Interviewer: The target is a putative MmcQ-like protein: MMQSIDLHAVTFEHAGAKLGVAMTQPFGPGADVFKLRDKMFCMTMTYQGAPAVTLKCDPERSRFLRDIHPSIIPGYHMNKQHWITVTAGPGVDADLLRFLLDEAYTLIWQSLPKAQRPPLAPG

The starting nanobody, numbered sequentially along its chain, is: QVQLVETGGGLVQPGGSLRLSCAASGFTFSKSDMGWARQVPGKGLEWVSYIFSSGFKIYQDSVKGRFTISRDNAKSTVYLQMNSLKPEDTAVYYCATYPSSSGSSSGGISWGQGTQVTVSS

Backbone model:
Amino acid sequence: MMQSIDLHAVTFEHAGAKLGVAMTQPFGPGADVFKLRDKMFCMTMTYQGAPAVTLKCDPERSRFLRDIHPSIIPGYHMNKQHWITVTAGPGVDADLLRFLLDEAYTLIWQSLPKAQRPPLAPG
Amino acid sequence: QVQLVETGGGLVQPGGSLRLSCAASGFTFSKSDMGWARQVPGKGLEWVSYIFSSGFKIYQDSVKGRFTISRDNAKSTVYLQMNSLKPEDTAVYYCATYPSSSGSSSGGISWGQGTQVTVSS
């Protein structure tokens, strides 16, 4: 049986485990928003009937990934320079998703005043 | 100005190996993501692999386990080690980057000139 990874499960487990992260549903059921100190770094969603994850991304990386990766598109309903949407499709695995989630969290972490930053845990 | 120069292509028998190199200049290599794409005869351009500035690597499914991308920031060079080559790997291989500071980045990827890889008995 061939299956894509469970994007939402990986996101709940990985993003939800990061220090200082809160999950909310400001748009109702079906879209869970993950925040560090009230700043969003990723959101689960459905895109064209399939699971997707929108996450904060460095602008240069965003342009590169959305141009070259068939399953990565500009941030759906978000600022396209700073956000990407990862869809359920070829070339997406749990390691890539966890890497992108780590990068998204780090971008928000770096944007905080030092006093508001949680400690960076090894895991 | 961004410059990418590929070398290492050639003719090889099925099952053989080649190592491609891409020498880069004109941008901050250590902070840039780099990639390899290929133009297969009679088909469009397709991505093969890319490596983030952090060293994280991604591969197209058809090359996983056979190709290895790597980078040497001291030499501003990205590599593609291609093992267990198949006739369907025959293509022109291009190095690529997305440099925001070069003046060539009005929505486009910077490409090298390409290097031919031919896998044939």
């Amino acid at each position: 049986m061939m299956q894509s990874i469970d994007l939402h499960a990986v996101t709940f487990e990985h993003a939800g485990a990061k220090l200082g992260v809160a999950m909310t549903q400001p748009f109702g059921p079906g879209a869970d928003v993950f925040k560090l100190r009230d700043k969003m770094f990723c959101m689960t969603m459905t895109y064209q009937g399939a699971p997707a994850v929108t996450l904060k991304c460095d602008p240069e990386r965003s342009r590169f990934l959305r141009d070259i990766h068939p399953s990565i598109i500009p941030g759906y309903h978000m600022n396209k320079q700073h956000w990407i949407t990862v869809t359920a499709g070829p070339g997406v695995d749990a390691d890539l998703l966890r890497f992108l989630l780590d990068e998204a969290y780090t971008l928000i972490w770096q944007s905080l005043p030092k006093a508001q930053r949680p400690p960076l845990a090894p895991g | 100005q961004v410059q990418l120069v590929e070398t290492g292509g050639g003719l090889v028998q099925p099952g053989g190996s080649l190592r491609l190199s891409c020498a880069a200049s004109g941008f901050t290599f250590s902070k840039s993501d780099m990639g390899w794409a290929r133009q297969v005869p009679g088909k469009g351009l397709e991505w093969v692999s890319y490596i983030f500035s952090s060293g994280f690597k991604i591969y197209q499914d058809s090359v996983k386990g056979r190709f290895t991308i790597s980078r040497d920031n001291a030499k501003s060079t990205v590599y593609l080690q291609m093992n267990s080559l198949k006739p369907e790997d025959t293509a022109v291989y291009y190095c690529a980057t997305y440099p925001s500071s070069s003046g060539s980045s009005s929505g486009g990827i910077s490409w090298g000139q390409g290097t031919q890889v031919t896998v044939s008995s």

Designer: Every structure and outcome here comes from computational prediction, with nothing measured in a lab.

Interviewer: What does F56I+Y98N do in round one?

Designer: Binder Phe56, in CDR2, rests on target Asp95, Leu96 and Phe99. Binder Tyr98, in CDR3, lies against target Arg63, Phe64 and Asp67, hydrogen-bonding to the last. The pair is predicted to diminish binding, so the start remains the running best. Ile56 keeps the same partners, but Asn98 bonds to target Glu60 instead and the pose shifts. Losing the ring against Phe64 may contribute.

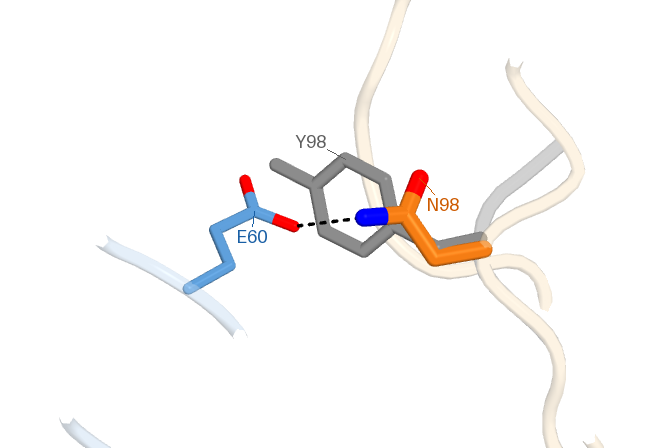
Y98N near target Glu60, with the old binder laid onto the new pose, the old side chain gray, the new orange and target residues blue. Each close-up shows one of several predicted models, with close polar atoms joined by dashes; the description keeps to bonds found in a majority of the models.

Interviewer: And Y50V+S106L?

Designer: Binder Tyr50, in CDR2, touches target Leu65, Ile68 and His69, while Ser106 in CDR3 has no stable partner. Predicted affinity rises, making this the running best. Val50 meets target Phe64 and Ile68, and Leu106 still lacks a steady contact. Binder Phe52, Tyr98 and Ile109 gain target Leu96, Glu60 and Phe64 respectively, though Tyr98 loses its hydrogen bond. The smaller valine may let this hydrophobic helix face settle better, but neither edit is isolated.

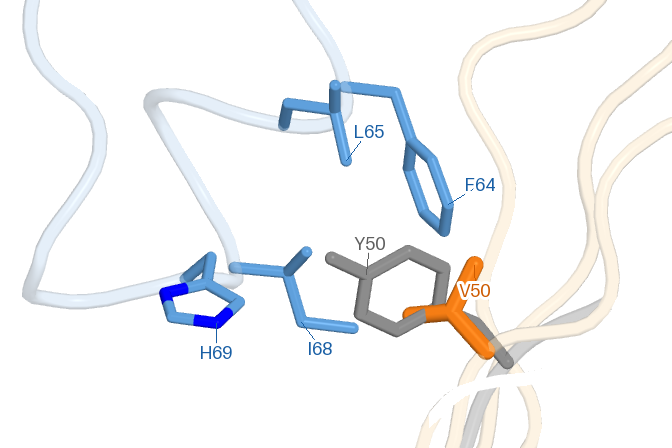
Y50V with target Phe64, Leu65, Ile68 and His69.

Interviewer: With those carried forward, what about F56Y+I109R?

Designer: Binder Phe56 covers target Asp95, Leu96 and Phe99, and Ile109 in CDR3 touches target Phe64 and Asp67. The change is computed to be unfavorable and is dropped. Tyr56 hydrogen-bonds to the Leu96 backbone but leaves Asp95; Arg109 forms a salt bridge with Asp67 but leaves Phe64. The new polar bonds may not repay the lost packing.

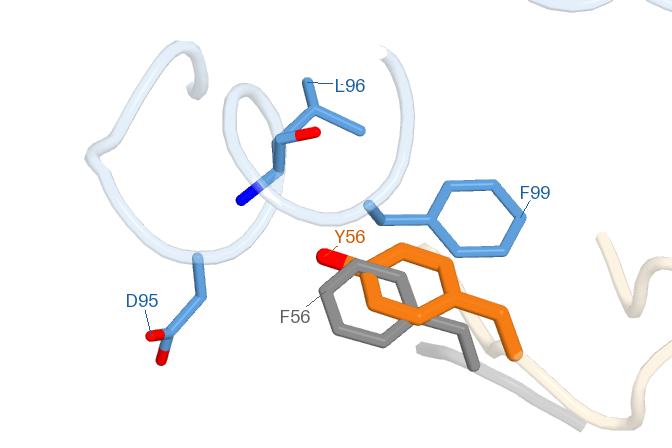
F56Y with target Asp95, Leu96 and Phe99.

Interviewer: How does F56Y+Y98L fare?

Designer: Binder Phe56 has those same partners, and Tyr98 now lies along target Glu60, Arg63 and Phe64. Predicted affinity falls sharply. No reliable pose emerges, so contacts cannot explain the loss.

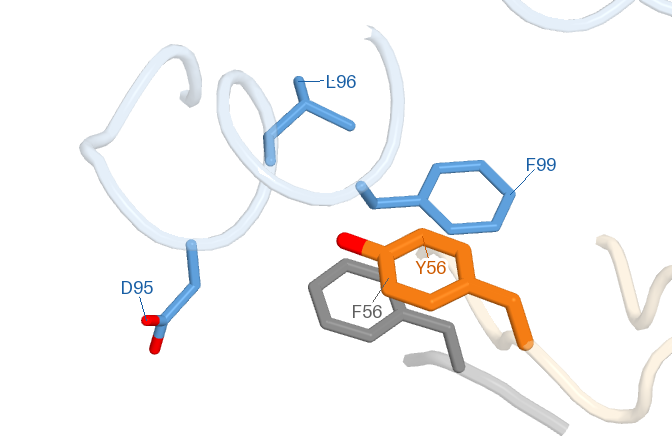
F56Y beside target Asp95, Leu96 and Phe99.

Interviewer: What happens with G108L+I109F in round five?

Designer: In CDR3, Gly108 grazes target Arg63, and Ile109 sits against target Phe64 and Asp67. These edits are predicted to diminish binding greatly. Leu108 finds no lasting partner, and Phe109 keeps only Phe64. Added bulk, or the loss of glycine's flexibility, could disturb the loop's fit.

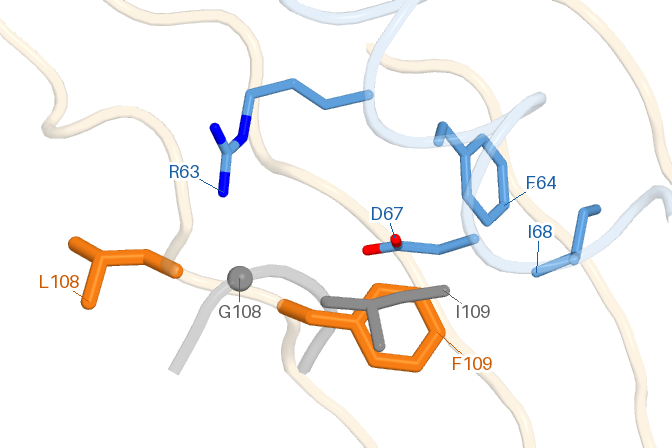
G108L+I109F with target Arg63, Phe64, Asp67 and Ile68.

Interviewer: And D33E+I109L?

Designer: Binder Asp33, in CDR1, forms a salt bridge with target Arg61 and touches Phe64; binder Ile109 contacts Phe64 and Asp67. The pair is computed to be strongly unfavorable, with no dependable pose. Both edits preserve chemical character, so side-chain length or shape may matter at one or both sites.

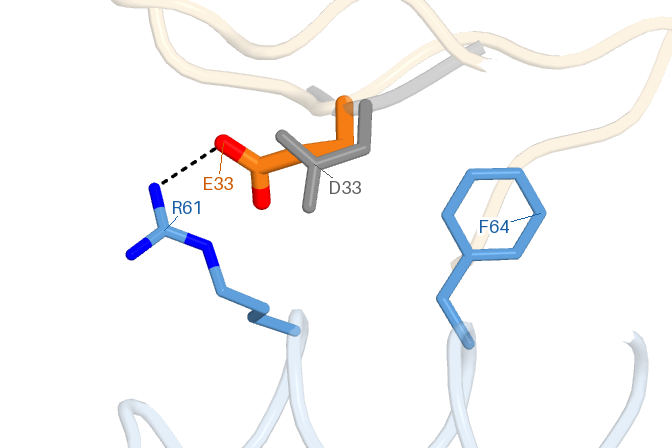
D33E with target Arg61 and Phe64.

Interviewer: What about S54G+S101I?

Designer: Ser54 in CDR2 only brushes target Phe99, and Ser101 in CDR3 has no consistent contact. Predicted affinity falls. Gly54 loses that light touch, Ile101 skims target Glu60, and binder Ser100 gains a hydrogen bond to Glu60. These small changes don't readily explain the result.

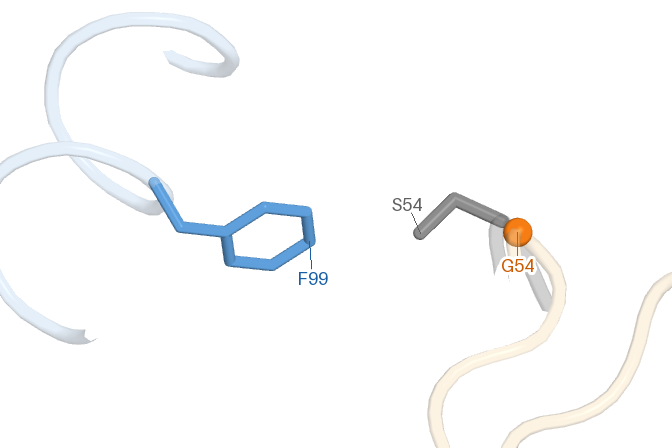
S54G near target Phe99.

Interviewer: Round eight brings I58Y+Y98G. What follows?

Designer: Binder Ile58, in CDR2, leans on target Leu96, while Tyr98 spans target Glu60, Arg63 and Phe64. The combination is computed to be unfavorable. The pose shifts, Tyr58 trades Leu96 for target Ile68 and His69, and Gly98 hardly reaches Phe64. Binder Trp47 and Pro99 now touch Phe64, perhaps filling space the missing ring leaves.

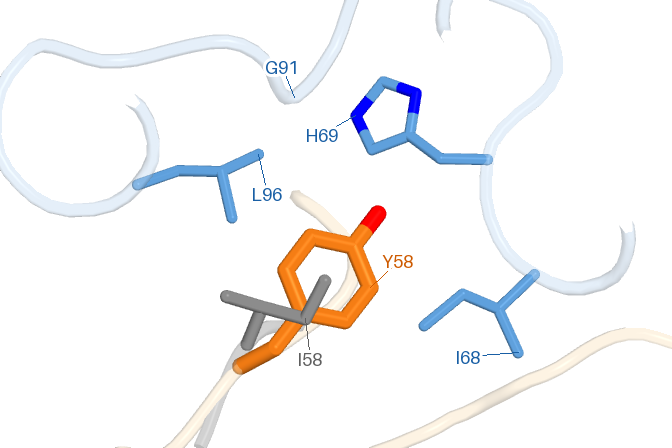
I58Y with target Ile68, His69, Gly91 and Leu96.

Interviewer: How about D33Y+S54R?

Designer: Binder Asp33 pairs with target Arg61 and touches Phe64, and binder Ser54 just reaches target Phe99. A large fall in affinity is predicted, without a trustworthy pose. Tyrosine cannot supply the negative charge for that salt bridge, a plausible cause, though the added arginine may also matter.

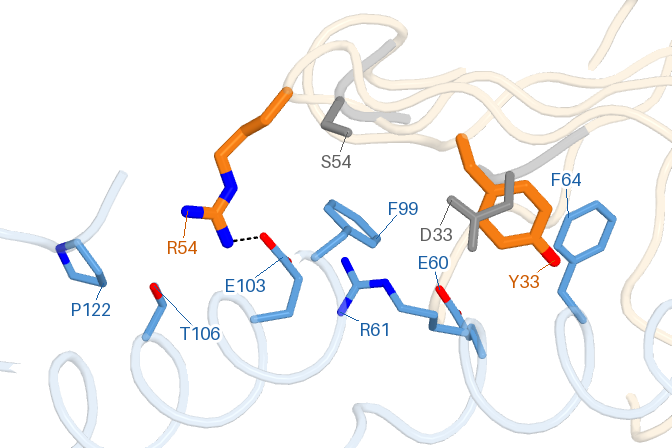
D33Y+S54R with target residues including Arg61, Phe64, Phe99 and Glu103.

Interviewer: And Y98I+I109N?

Designer: Both binder residues touch target Phe64, with Tyr98 also on Glu60 and Arg63, and Ile109 on Asp67. Replacing them is predicted to diminish binding severely. The binder cannot be placed reliably, but removing an aromatic ring and a hydrophobic neighbor might leave Phe64 poorly covered.

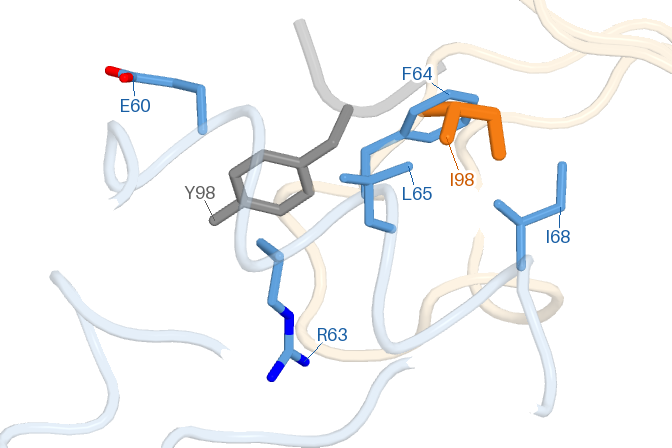
Y98I laid onto the earlier design's pose, with target Glu60, Arg63, Phe64, Leu65 and Ile68.

Interviewer: What does D33V+Y98R do?

Designer: Binder Asp33 engages target Arg61 and Phe64, and binder Tyr98 meets Glu60, Arg63 and Phe64. Predicted affinity falls steeply, and the pose is uncertain. Removing a negative charge and adding a positive one probably suits a surface with two arginines poorly.

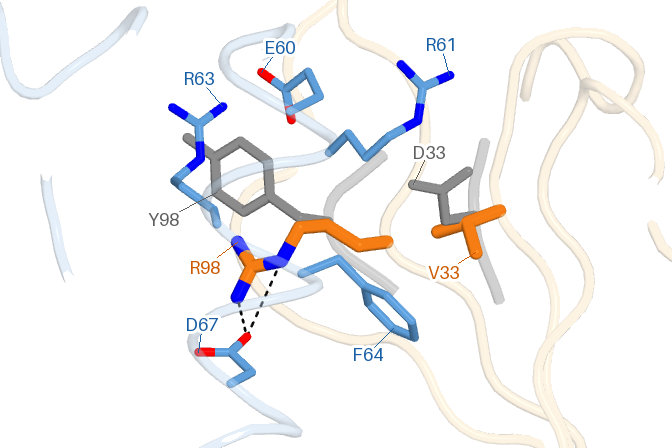
D33V+Y98R with target Glu60, Arg61, Arg63, Phe64 and Asp67.

Interviewer: And F52L+F56L in round twelve?

Designer: In CDR2, Phe52 contacts target Arg61, Leu65, Leu96 and Phe99, and Phe56 contacts target Asp95, Leu96 and Phe99. This is computed to be highly unfavorable, so the round-two design remains the running best. There is no credible pose to inspect. Leucines are hydrophobic too, but may lack the broad, flat surface this patch seems to prefer.

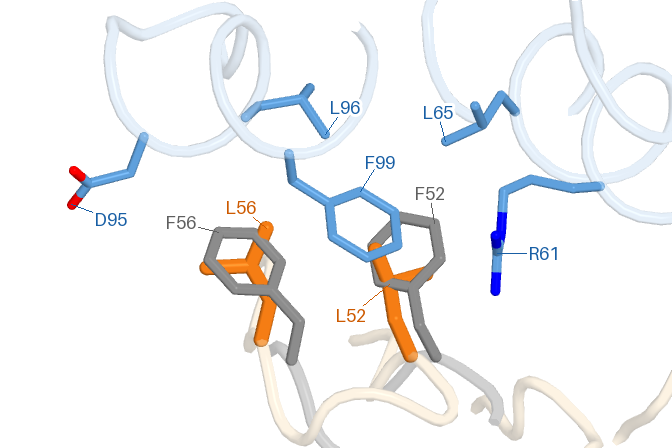
F52L+F56L with target Arg61, Leu65, Asp95, Leu96 and Phe99.

Interviewer: What about I58F+Y98H?

Designer: Binder Ile58 touches only target Leu96, and Tyr98 lies on target Glu60, Arg63 and Phe64. The pair is predicted to boost binding and joins the running best. Phe58 keeps Leu96 and adds target His69, while His98 retains Arg63 and Phe64. The binder's framework Asp61 now meets target Pro90 and hydrogen-bonds to the Gly91 backbone. Binder Ile109 gains target Ile68, though binder Phe52 leaves Leu96. Phe58 may bridge two patches while histidine keeps a ring against Phe64, but their contributions can't be separated.

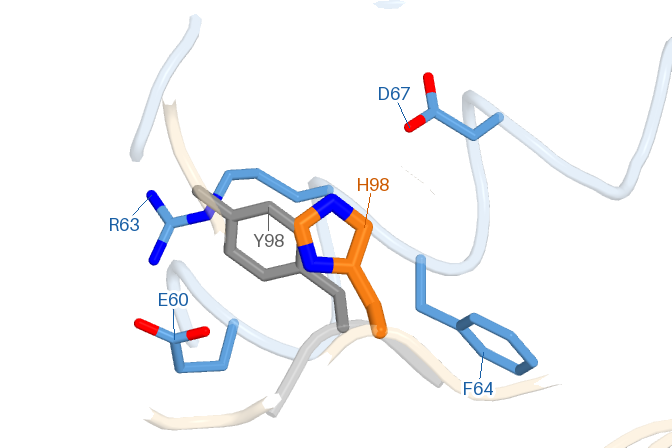
Y98H with target Glu60, Arg63, Phe64 and Asp67.

Interviewer: On that background, how does F56Y+I109R fare?

Designer: Binder Phe56 still covers target Asp95, Leu96 and Phe99, and Ile109 now touches target Phe64, Asp67 and Ile68. Predicted affinity falls a long way, and the edits are discarded. No pose is dependable, but with isoleucine making more contact here, there may be more to lose than in round three.

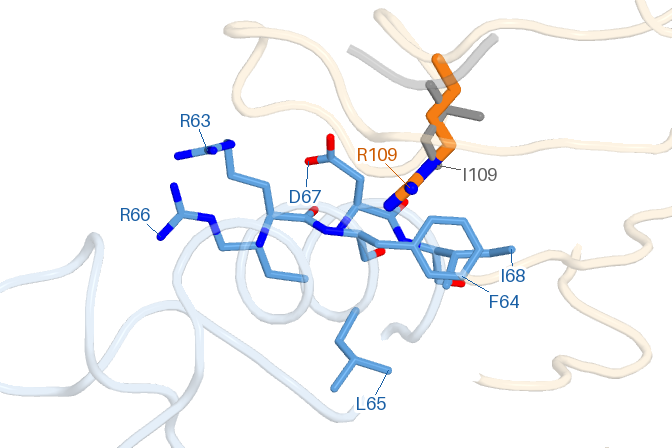
I109R laid onto the earlier design's pose, with target Arg63 through Ile68.

Interviewer: And H98Y+I109R?

Designer: Binder His98 rests on target Arg63 and Phe64, and Ile109 on target Phe64, Asp67 and Ile68. The result is computed to be very unfavorable. Tyr98 keeps histidine's partners and hydrogen-bonds to Asp67, while Arg109 forms a salt bridge with Asp67 but gives up Phe64 and Ile68. Again, polar bonds seem a poor exchange for hydrophobic contact.

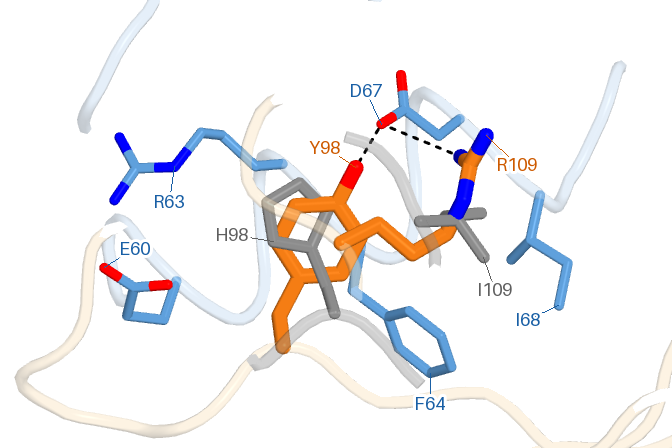
H98Y+I109R with target Glu60, Arg63, Phe64, Asp67 and Ile68.

Interviewer: Which design is best overall?

Designer: The round-thirteen design, carrying Y50V+I58F+Y98H+S106L, is predicted to bind far better than the start, with a confidently modelled interface: QVQLVETGGGLVQPGGSLRLSCAASGFTFSKSDMGWARQVPGKGLEWVSVIFSSGFKFYQDSVKGRFTISRDNAKSTVYLQMNSLKPEDTAVYYCATHPSSSGSSLGGISWGQGTQVTVSS

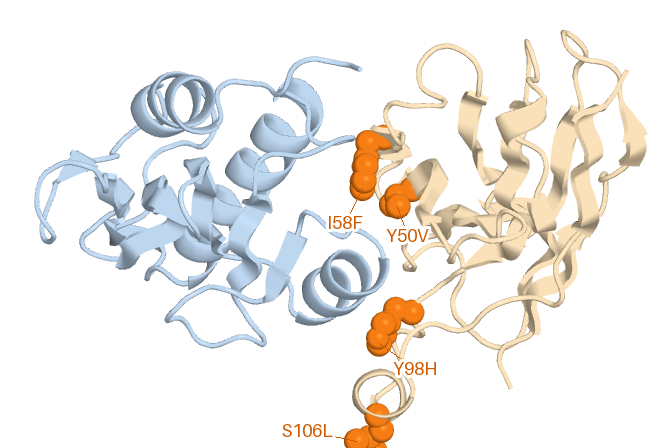
The whole final complex, with the target pale blue, the binder pale orange and side chains that differ from the start as orange spheres.

Interviewer: What does this target want from a binder?

Designer: The predictions favor close packing on its hydrophobic helical surface. Around target Phe64 and Ile68, that means a compact valine at binder position 50, isoleucine at 109 and a ring at 98, histidine or tyrosine. Around target Leu96 and Phe99, they favor binder Phe52 and Phe56, with Phe58 reaching from Leu96 to target His69.

Binder Asp33 supplies a short acidic partner for target Arg61. The framework contributes too: Trp47 lies on target Ile68, His69, Pro70 and Gly91, binder Asp61 meets target Pro90 and Gly91, and binder Lys64 pairs with target Asp93.

The predictions disfavor replacing binder Asp33, Phe52 or Phe56, removing the ring at 98, crowding 108 and 109, or trading Ile109's packing for a salt bridge. Since every edit comes paired with another, each single-position preference remains an inference.